# Reading a nanobody interface against a DUF4123 domain-containing protein

A glutamine sits on a strand of our target, a DUF4123 domain-containing protein, with the starting nanobody's second binding loop, CDR2, gathered around it. Nearby lies a helical face rich in alanine.

Target sequence: MNMDTSNPLPDKLAQPFDTRAGYQAAFSAIISQAGHTLLMCEKDFAEIDLGCKRNFDLLWAFFSQPSPGRLQLLMQDSDYLGRHCPRFMQLYDRFTHLIELRVIPEHLRQWQKGWVVSDHKSYLIRHHYDWYRGELANDPQIVALLRQQFATLWEQSTSSNALQRLDL

Starting nanobody: EVQLVESGGGVVQPGGSLRLSCAASGFTFDFAHMAWYRQAAGIERELIASIIVEELTIYVDSVKGRFTISRDNSENTMYLQMNSLRAEDTGLYYCARTKEFNSDELYWGQGTLVTVSS

Predicted starting complex, target first:
């Protein structure tokens, strides 16, 4: 896209955050702007509430496009989503073919960062699970690195049976 | 298609207040990365504040504590509340939709003039 007006200010504007509310808002923002792919890596998604009404509506729209979006989730523990996120489970049931979930094996859980990648352009990173400090930004080079890290973890992770409710 | 229309500029005395508005249309406003820029005579536009949502704002140091950016998604409108105005705040104020994480386009309004004079 080359119709940009001449502007001496930076072409990209990173948005830092350092509060829980800021992190939750950044998470909703990156979903709202996603076109085709969302890759999410979190501990358990308890801090994000994927099933809140706002995120439910945003994800429903993402999956309902004429060229539907696809979501991949990596987590260390799937119990929270299965037990506490009924609207997310409703999305999963409705859009099973567009949503893939895997659990990171225990030996790879030294990871303390949460991140989301949208398409090939945007990322959200929370630098440590104990804090709400991080950033939301457009940087295709950082996104490429995060997509590669995600793919590596994904290859070594397994599908979660907890969301399929095998004990029901 | 994309339209940004500023209003609320005017002449005020030092120490006074103004509230600028930016009416937006032609795009999905919710979560759009919006900003206010200022241009004084003879210099380039400078970012003064930006907003994604109330929890996600940026201010430059020269306006921090005096200016407040906000938005009302139900009216597709962004605001800039300007308090404790100084002569150096004089300039043309532009509403902008910045480059977003899913768009490479930067859009500008036409600007609204703020004059702070004693």
């Amino acid at each position: 896209m080359n119709m940009d007006t001449s502007n001496p200010l930076p072409d990209k504007l990173a948005q830092p955050f350092d509060t829980r509310a800021g992190y939750q808002a950044a998470f909703s923002a990156i979903i709202s702007q996603a076109g085709h792919t969302l890759l999410m890596c979190e501990k358990d998604f308890a801090e994000i509430d994927l099933g809140c009404k706002r995120n439910f509506d945003l994800l429903w729209a993402f999956f309902s496009q004429p060229s539907p979006g696809r979501l991949q989730l990596l987590m260390q523990d799937s119990d929270y989503l299965g037990r506490h996120c009924p609207r997310f489970m409703q999305l999963y049931d409705r859009f099973t073919h567009l949503i893939e979930l895997r659990v990171i094996p225990e030996h790879l859980r030294q990871w303390q960062k949460g991140w989301v990648v949208s398409d090939h352009k945007s990322y959200l990173i929370r630098h440590h699970y104990d804090w709400y400090r991080g950033e939301l930004a457009n940087d295709p080079q950082i996104v490429a690195l995060l997509r590669q890290q995600f793919a590596t973890l994904w290859e070594q992770s397994t599908s979660s049976n907890a969301l399929q409710r095998l004990d029901l | 298609e994309v339209q940004l229309v500023e209003s609320g500029g005017g002449v005020v005395q030092p120490g006074g207040s103004l509230r600028l508005s930016c009416a937006a249309s032609g795009f999905t406003f919710d979560f759009a990365h919006m900003a206010w820029y200022r241009q004084a005579a003879g210099i380039e536009r400078e970012l003064i504040a930006s907003i994604i949502v109330e929890e996600l704002t940026i201010y430059v140091d020269s306006v921090k504590g005096r200016f407040t950016i906000s938005r009302d998604n139900s009216e597709n409108t962004m605001y800039l509340q300007m308090n404790s105005l100084r002569a150096e705040d004089t300039g043309l104020y532009y509403c902008a939709r910045t480059k977003e994480f899913n768009s490479d386009e930067l859009y500008w309004g036409q600007g609204t003039l703020v004059t702070v004079s004693s």

Numbering runs sequentially along each chain, not by an antibody scheme. The glutamine is target Q15, touched by binder I52, L56 and I58. From CDR1, binder F31 rests on the target's helices, while CDR3 reaches target D11, Q33, K121, L136 and N138. Every mutation is on the binder. All structures and binding changes here are computational predictions, not observations.

## D30→R and D104→Y

Think of D30→R with D104→Y as a predicted downgrade from the starting design. In CDR3, D104 forms a salt bridge with target K121, which neutral tyrosine cannot keep. In CDR1, D30 only grazes target Q33. The lost charge pair is a plausible cause, but the variant cannot be placed reliably, so its new contacts are unknown.

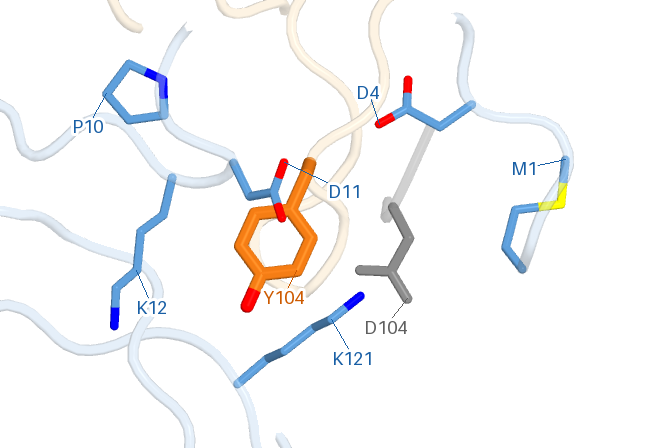
D104→Y is overlaid on the earlier pose near target D11, K12 and K121, with the old side chain gray, the new one orange and target residues blue. Throughout, dashed lines are the polar contacts of just the one model drawn; a bond that most other predictions lack is treated as absent in the text.

## F101→E and D104→W

Carrying F101→E and D104→W, the binder is predicted to bind worse than the running best, still the starting design. The CDR3 residue F101 lies against target Q33, S122, L136 and N138. Glutamate would bring charge to that partly nonpolar patch, while tryptophan gives up the salt bridge to target K121. Either could hurt, and no dependable pose emerges.

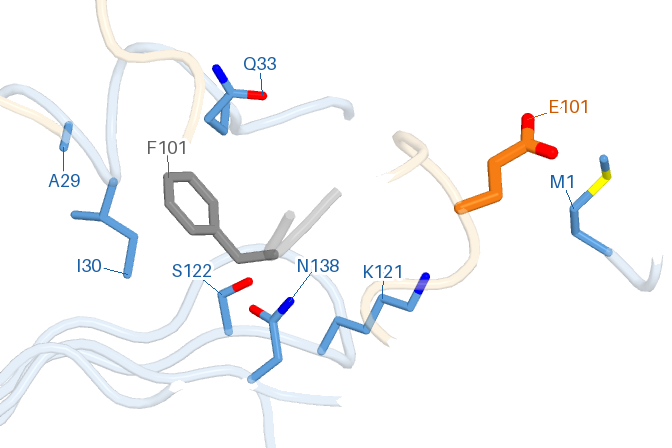
F101→E is overlaid on the earlier pose near target Q33, S122 and N138.

## T98→Y and N102→F

If T98→Y and N102→F go ahead, the running best is expected to be far outperformed. Both sit in CDR3. T98 has no lasting contact, whereas Y98 reaches target L9. N102 hydrogen-bonds to the backbone of target Q33; in a shifted pose, F102 instead lies against target L13, A14, Q15 and A137 and makes a backbone hydrogen bond to target N138.

Among other changes, binder K99 loses its salt bridge to target D11 and binder E100 gains one to target K121. Burying nonpolar surface under aromatic rings probably helps, though the credit belongs to the pair. Both mutations are carried forward.

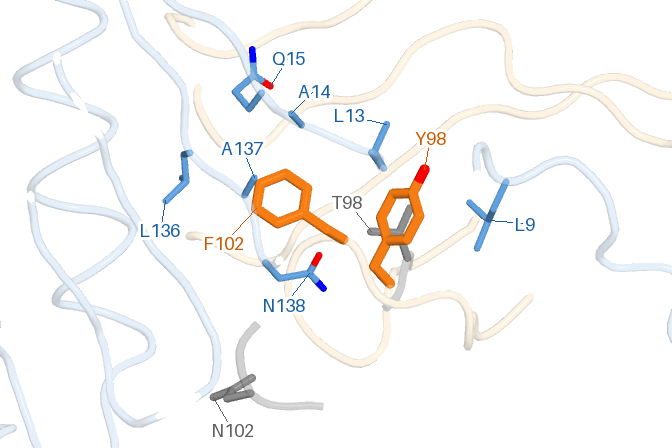
T98→Y and N102→F appear near target L9, L13, Q15 and A137, with the old binder laid onto the new pose.

## I52→H and V53→M

Think of I52→H with V53→M as a large downgrade in modelled binding. In the current pose, these CDR2 residues only brush the target: I52 at Q15, A29 and L136, and V53 at A25. Light contact need not mean spare room, so a polar ring and a longer chain may fit poorly. Without a trustworthy pose, that remains a guess.

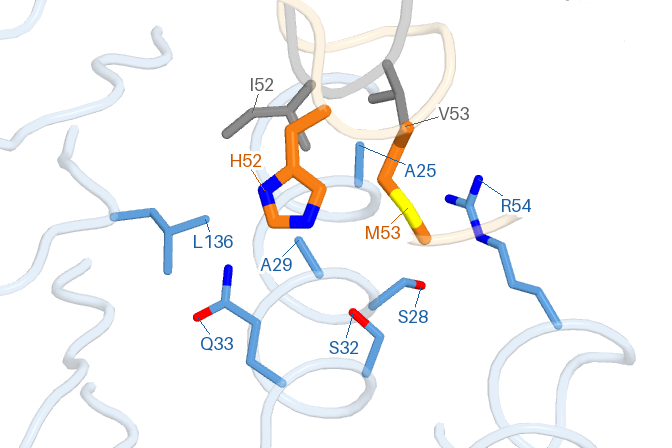
I52→H and V53→M are shown near target A25, A29 and L136.

## Y98→V and F102→Y

Carrying Y98→V and F102→Y, the binder is predicted to bind far worse than the running best. Valine loses the contact with target L9. Y102 stays on target L13, A14 and Q15, but trades A137 for L136 and loses the backbone hydrogen bond to N138. The added hydroxyl may sit badly on this largely nonpolar patch, although the shorter side chain at 98 could share the blame.

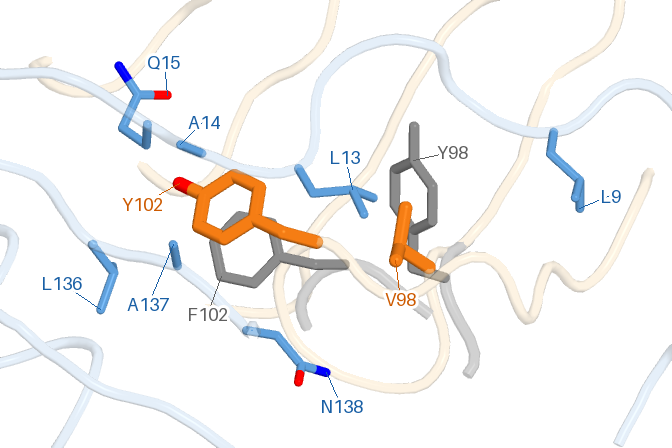
Y98→V and F102→Y are shown with target L9, L13, A137 and N138.

## T57→Y and L106→F

If T57→Y and L106→F go ahead, the running best is predicted to remain the better binder. Position 57 in CDR2 keeps its hydrogen bond to target Q15, as a bond made through the backbone can. Position 106 in CDR3 has no persistent target contact before or after. The contacts do not explain this loss.

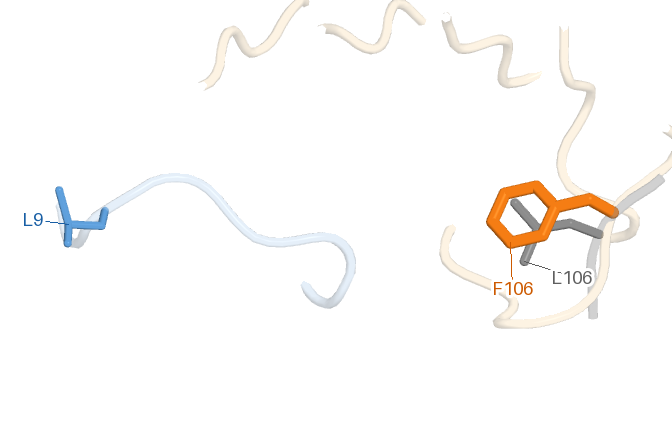
L106→F is shown with target L9.

## Y98→F and F101→N

Think of Y98→F with F101→N as a computed downgrade to binding. The ring at 98 moves from target L9 to L13. N101 keeps the backbone hydrogen bond to target N138 and adds a hydrogen bond to target Q33, but gives up phenylalanine's packing against target A29 and L136. A new polar bond may not repay lost nonpolar contact, since its partners must first shed water.

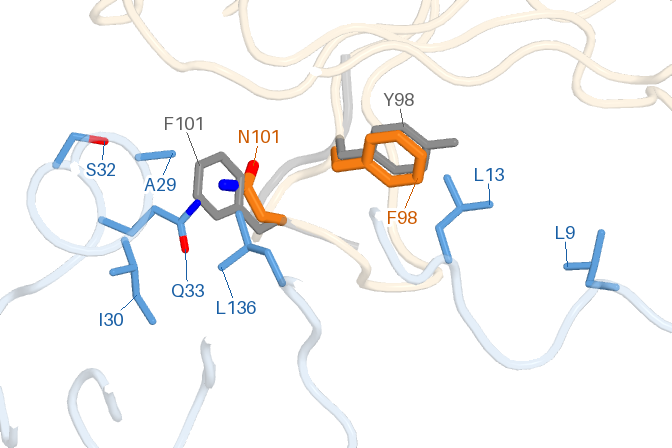
Y98→F and F101→N appear among target L9, L13, A29, Q33 and L136.

## V53→T and I58→Q

Carrying V53→T and I58→Q, the binder is predicted to bind better than the running best. The pose shifts, and T53 settles against target A25, which the similarly shaped valine only skims. Also in CDR2, Q58 preserves isoleucine's contacts with target Q15 and P16, reaches P10 and hydrogen-bonds to the backbone of A14.

Glutamine plausibly suits this spot because its stem can pack while its amide meets the target's backbone. The two effects are not separated, and both mutations join the running best.

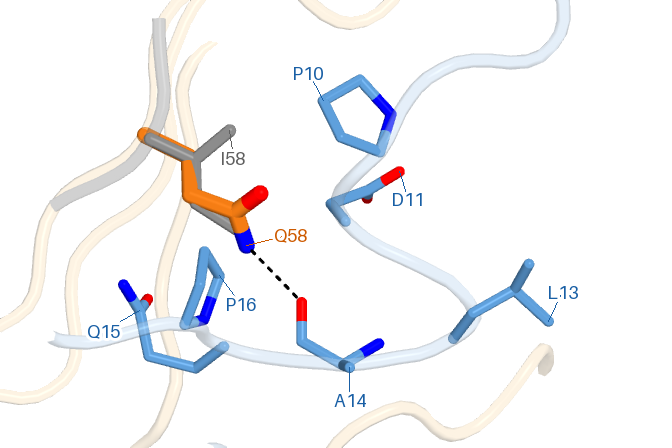
I58→Q is shown with target P10, A14, Q15 and P16.

## F31→L and F102→W

If F31→L and F102→W go ahead, the running best is expected to stay the stronger binder. Leucine keeps target S28, A29, S32 and R54 but no longer reaches L58. Tryptophan covers much the same patch as F102, minus target N138. The pose moves, and binder D30 gains a salt bridge to target R54, which apparently does not offset the lost packing.

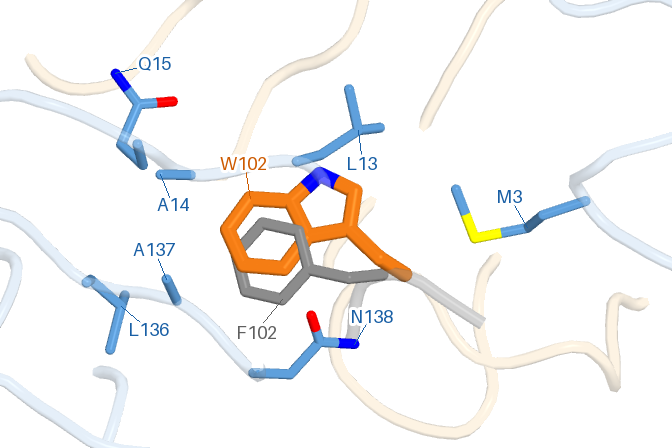
F102→W is shown with target L13, Q15, L136 and N138.

## Q58→S and F102→G

Think of Q58→S with F102→G as a major downgrade to predicted binding. Serine hydrogen-bonds to target Q15 but loses glutamine's packing and its bond to target A14. Glycine removes the ring entirely, leaving only faint contact with target L13 and N138. Other CDR3 residues find new contacts as the pose shifts, yet these seem unable to replace the missing side chains.

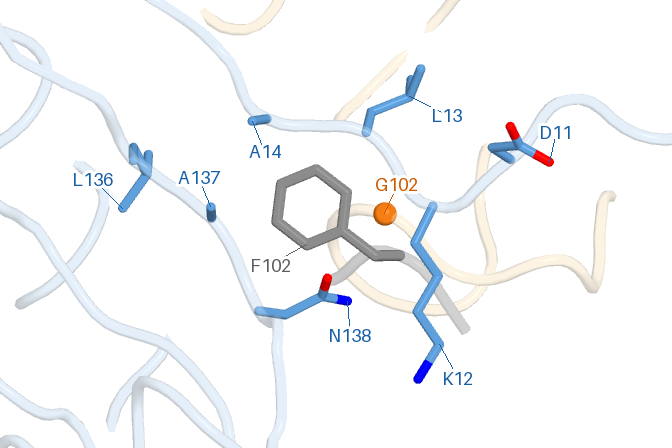
F102→G is shown with target L13, A14, L136 and N138.

## H33→W and I52→V

Carrying H33→W and I52→V, the binder is modelled as binding far worse than the running best. H33 in CDR1 makes no stable target contact, while I52 now rests on target Q15. Tryptophan might crowd the neighbouring loops, and valine might fall short of the glutamine. No reliable pose is available to check either idea.

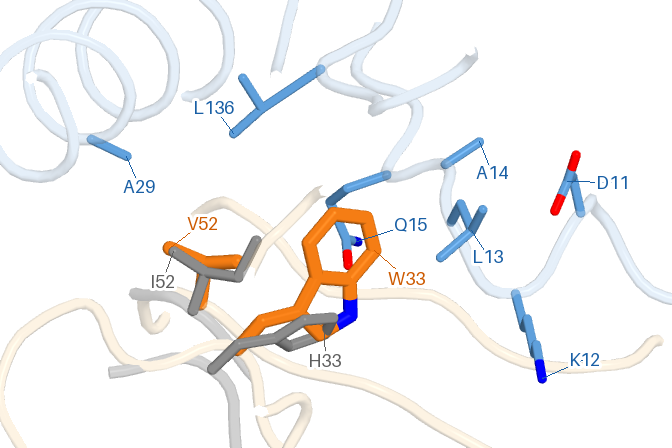
H33→W and I52→V appear near target L13, Q15, A29 and L136.

## Q58→S and Y98→L

If Q58→S and Y98→L go ahead, the running best is predicted to remain much the better binder. Y98 has no steady contact in the current running best, so L98 actually adds one, with target L9, as the pose shifts. S58, however, hardly reaches target Q15 and loses P10, P16 and the bond to A14. Serine at 58 has now featured in two large losses, which suggests, without proving, that reach matters here.

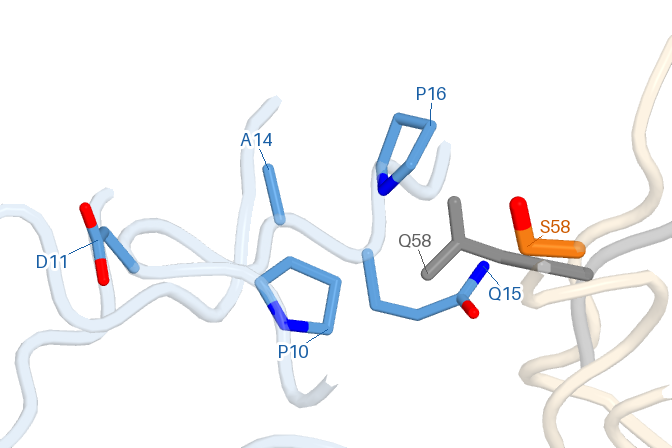
Q58→S is shown with target P10, A14, Q15 and P16.

## S50→N and E55→V

Think of S50→N with E55→V, both in CDR2, as a predicted downgrade. N50 gains only a glancing touch on target Q15. E55 lies along target A21 and A25, which the shorter valine merely brushes, a reminder that charged side chains can pack too. The backbone hydrogen bonds from binder T57 to target Q15 and from binder F101 to target N138 also disappear.

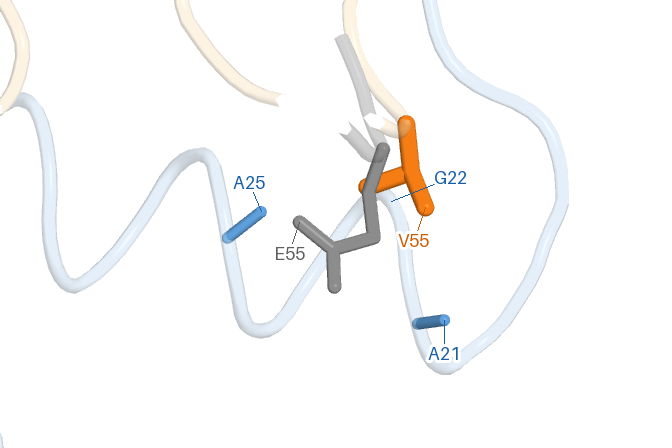
E55→V is shown with target A21, G22 and A25.

## I52→F and E100→D

Carrying I52→F and E100→D, the binder is expected to bind far worse than the running best. Phenylalanine puts a broad, rigid ring where isoleucine meets target Q15. In CDR3, E100 is by now only loosely in touch with target K121, and aspartate keeps its charge with less reach. A shape mismatch at 52 is plausible, but the variant's pose is too uncertain to say.

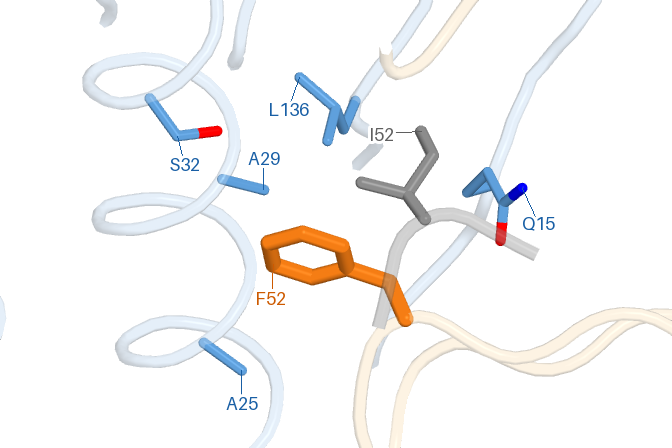
I52→F is shown near target Q15, A25, A29 and L136.

## L56→F and F102→Y

If L56→F and F102→Y go ahead, the running best is predicted to stay far ahead in binding. F56 keeps leucine's contacts with target Q15, G22, A25 and A26 and adds F17. Y102 gains a hydrogen bond to target Q15 but leaves A137 and N138.

The pose shifts, giving CDR1 new backbone hydrogen bonds while binder F31, I52 and T53 lose their packing on target L58, Q15 and A25, respectively. The larger side chains may win local contacts at the expense of the overall fit.

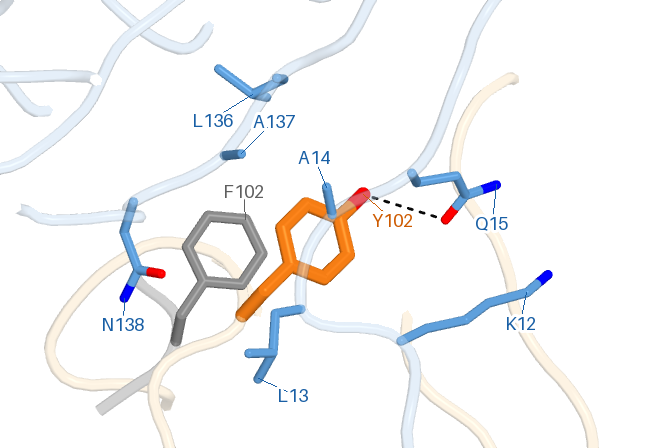
F102→Y is shown with target L13, Q15, A137 and N138.

## S50→L and I52→L

Think of S50→L with I52→L as a downgrade in computed binding. Neither serine nor leucine at 50 holds a target contact. L52 lies against target A29 instead of Q15, and binder T57 loses its backbone hydrogen bond to that glutamine. Leucine and isoleucine are the same size, so branching may matter here, though position 50 could contribute.

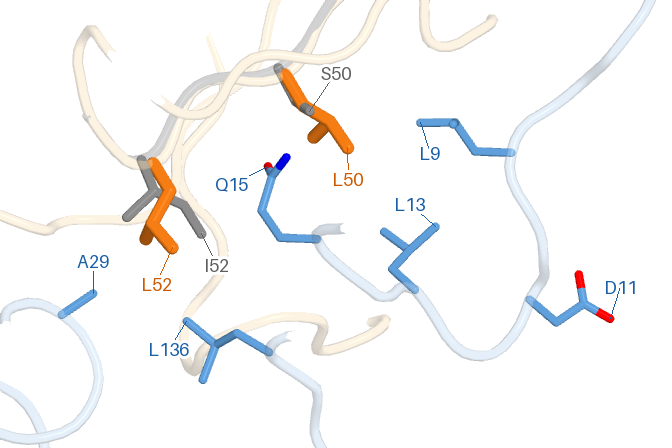
S50→L and I52→L appear near target L13, Q15 and A29.

## The best design and what the target wants

The best design of the series carries V53→T, I58→Q, T98→Y and N102→F. It is predicted to bind far better than the start, with moderate confidence in its modelled interface.

Final sequence: EVQLVESGGGVVQPGGSLRLSCAASGFTFDFAHMAWYRQAAGIERELIASIITEELTQYVDSVKGRFTISRDNSENTMYLQMNSLRAEDTGLYYCARYKEFFSDELYWGQGTLVTVSS

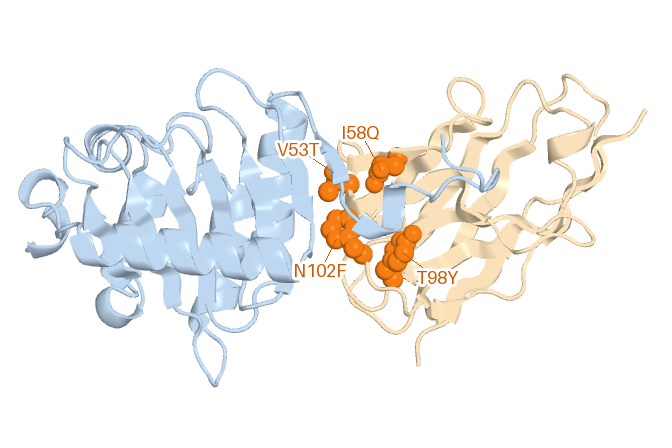
The whole final complex shows the target in pale blue and the binder in pale orange, with side chains that differ from the start as orange spheres.

Because mutations come in pairs, preferences at single positions are inferences. In CDR3, the predictions favor phenylalanine at 102, spanning target L13 to Q15 and L136 to N138, and at 101, against target A29, Q33 and L136. Y98 stays too, although it has no steady contact in the final pose. In CDR1, phenylalanine at 31 covers the helical surface as far as target L58.

In CDR2, the predictions favor a close fit around target Q15: isoleucine at 52, leucine at 56, a backbone hydrogen bond from 57, and a glutamine at 58 long enough to reach the backbone of target A14. Binder T53 and E55 add packing against target A25.

They disfavor tyrosine, tryptophan or glycine at 102, polar replacements at 101, shortening 55 or 58, and every alternative tried at 52. Above all, they favor preserving the packing across the site over gaining an isolated hydrogen bond or salt bridge.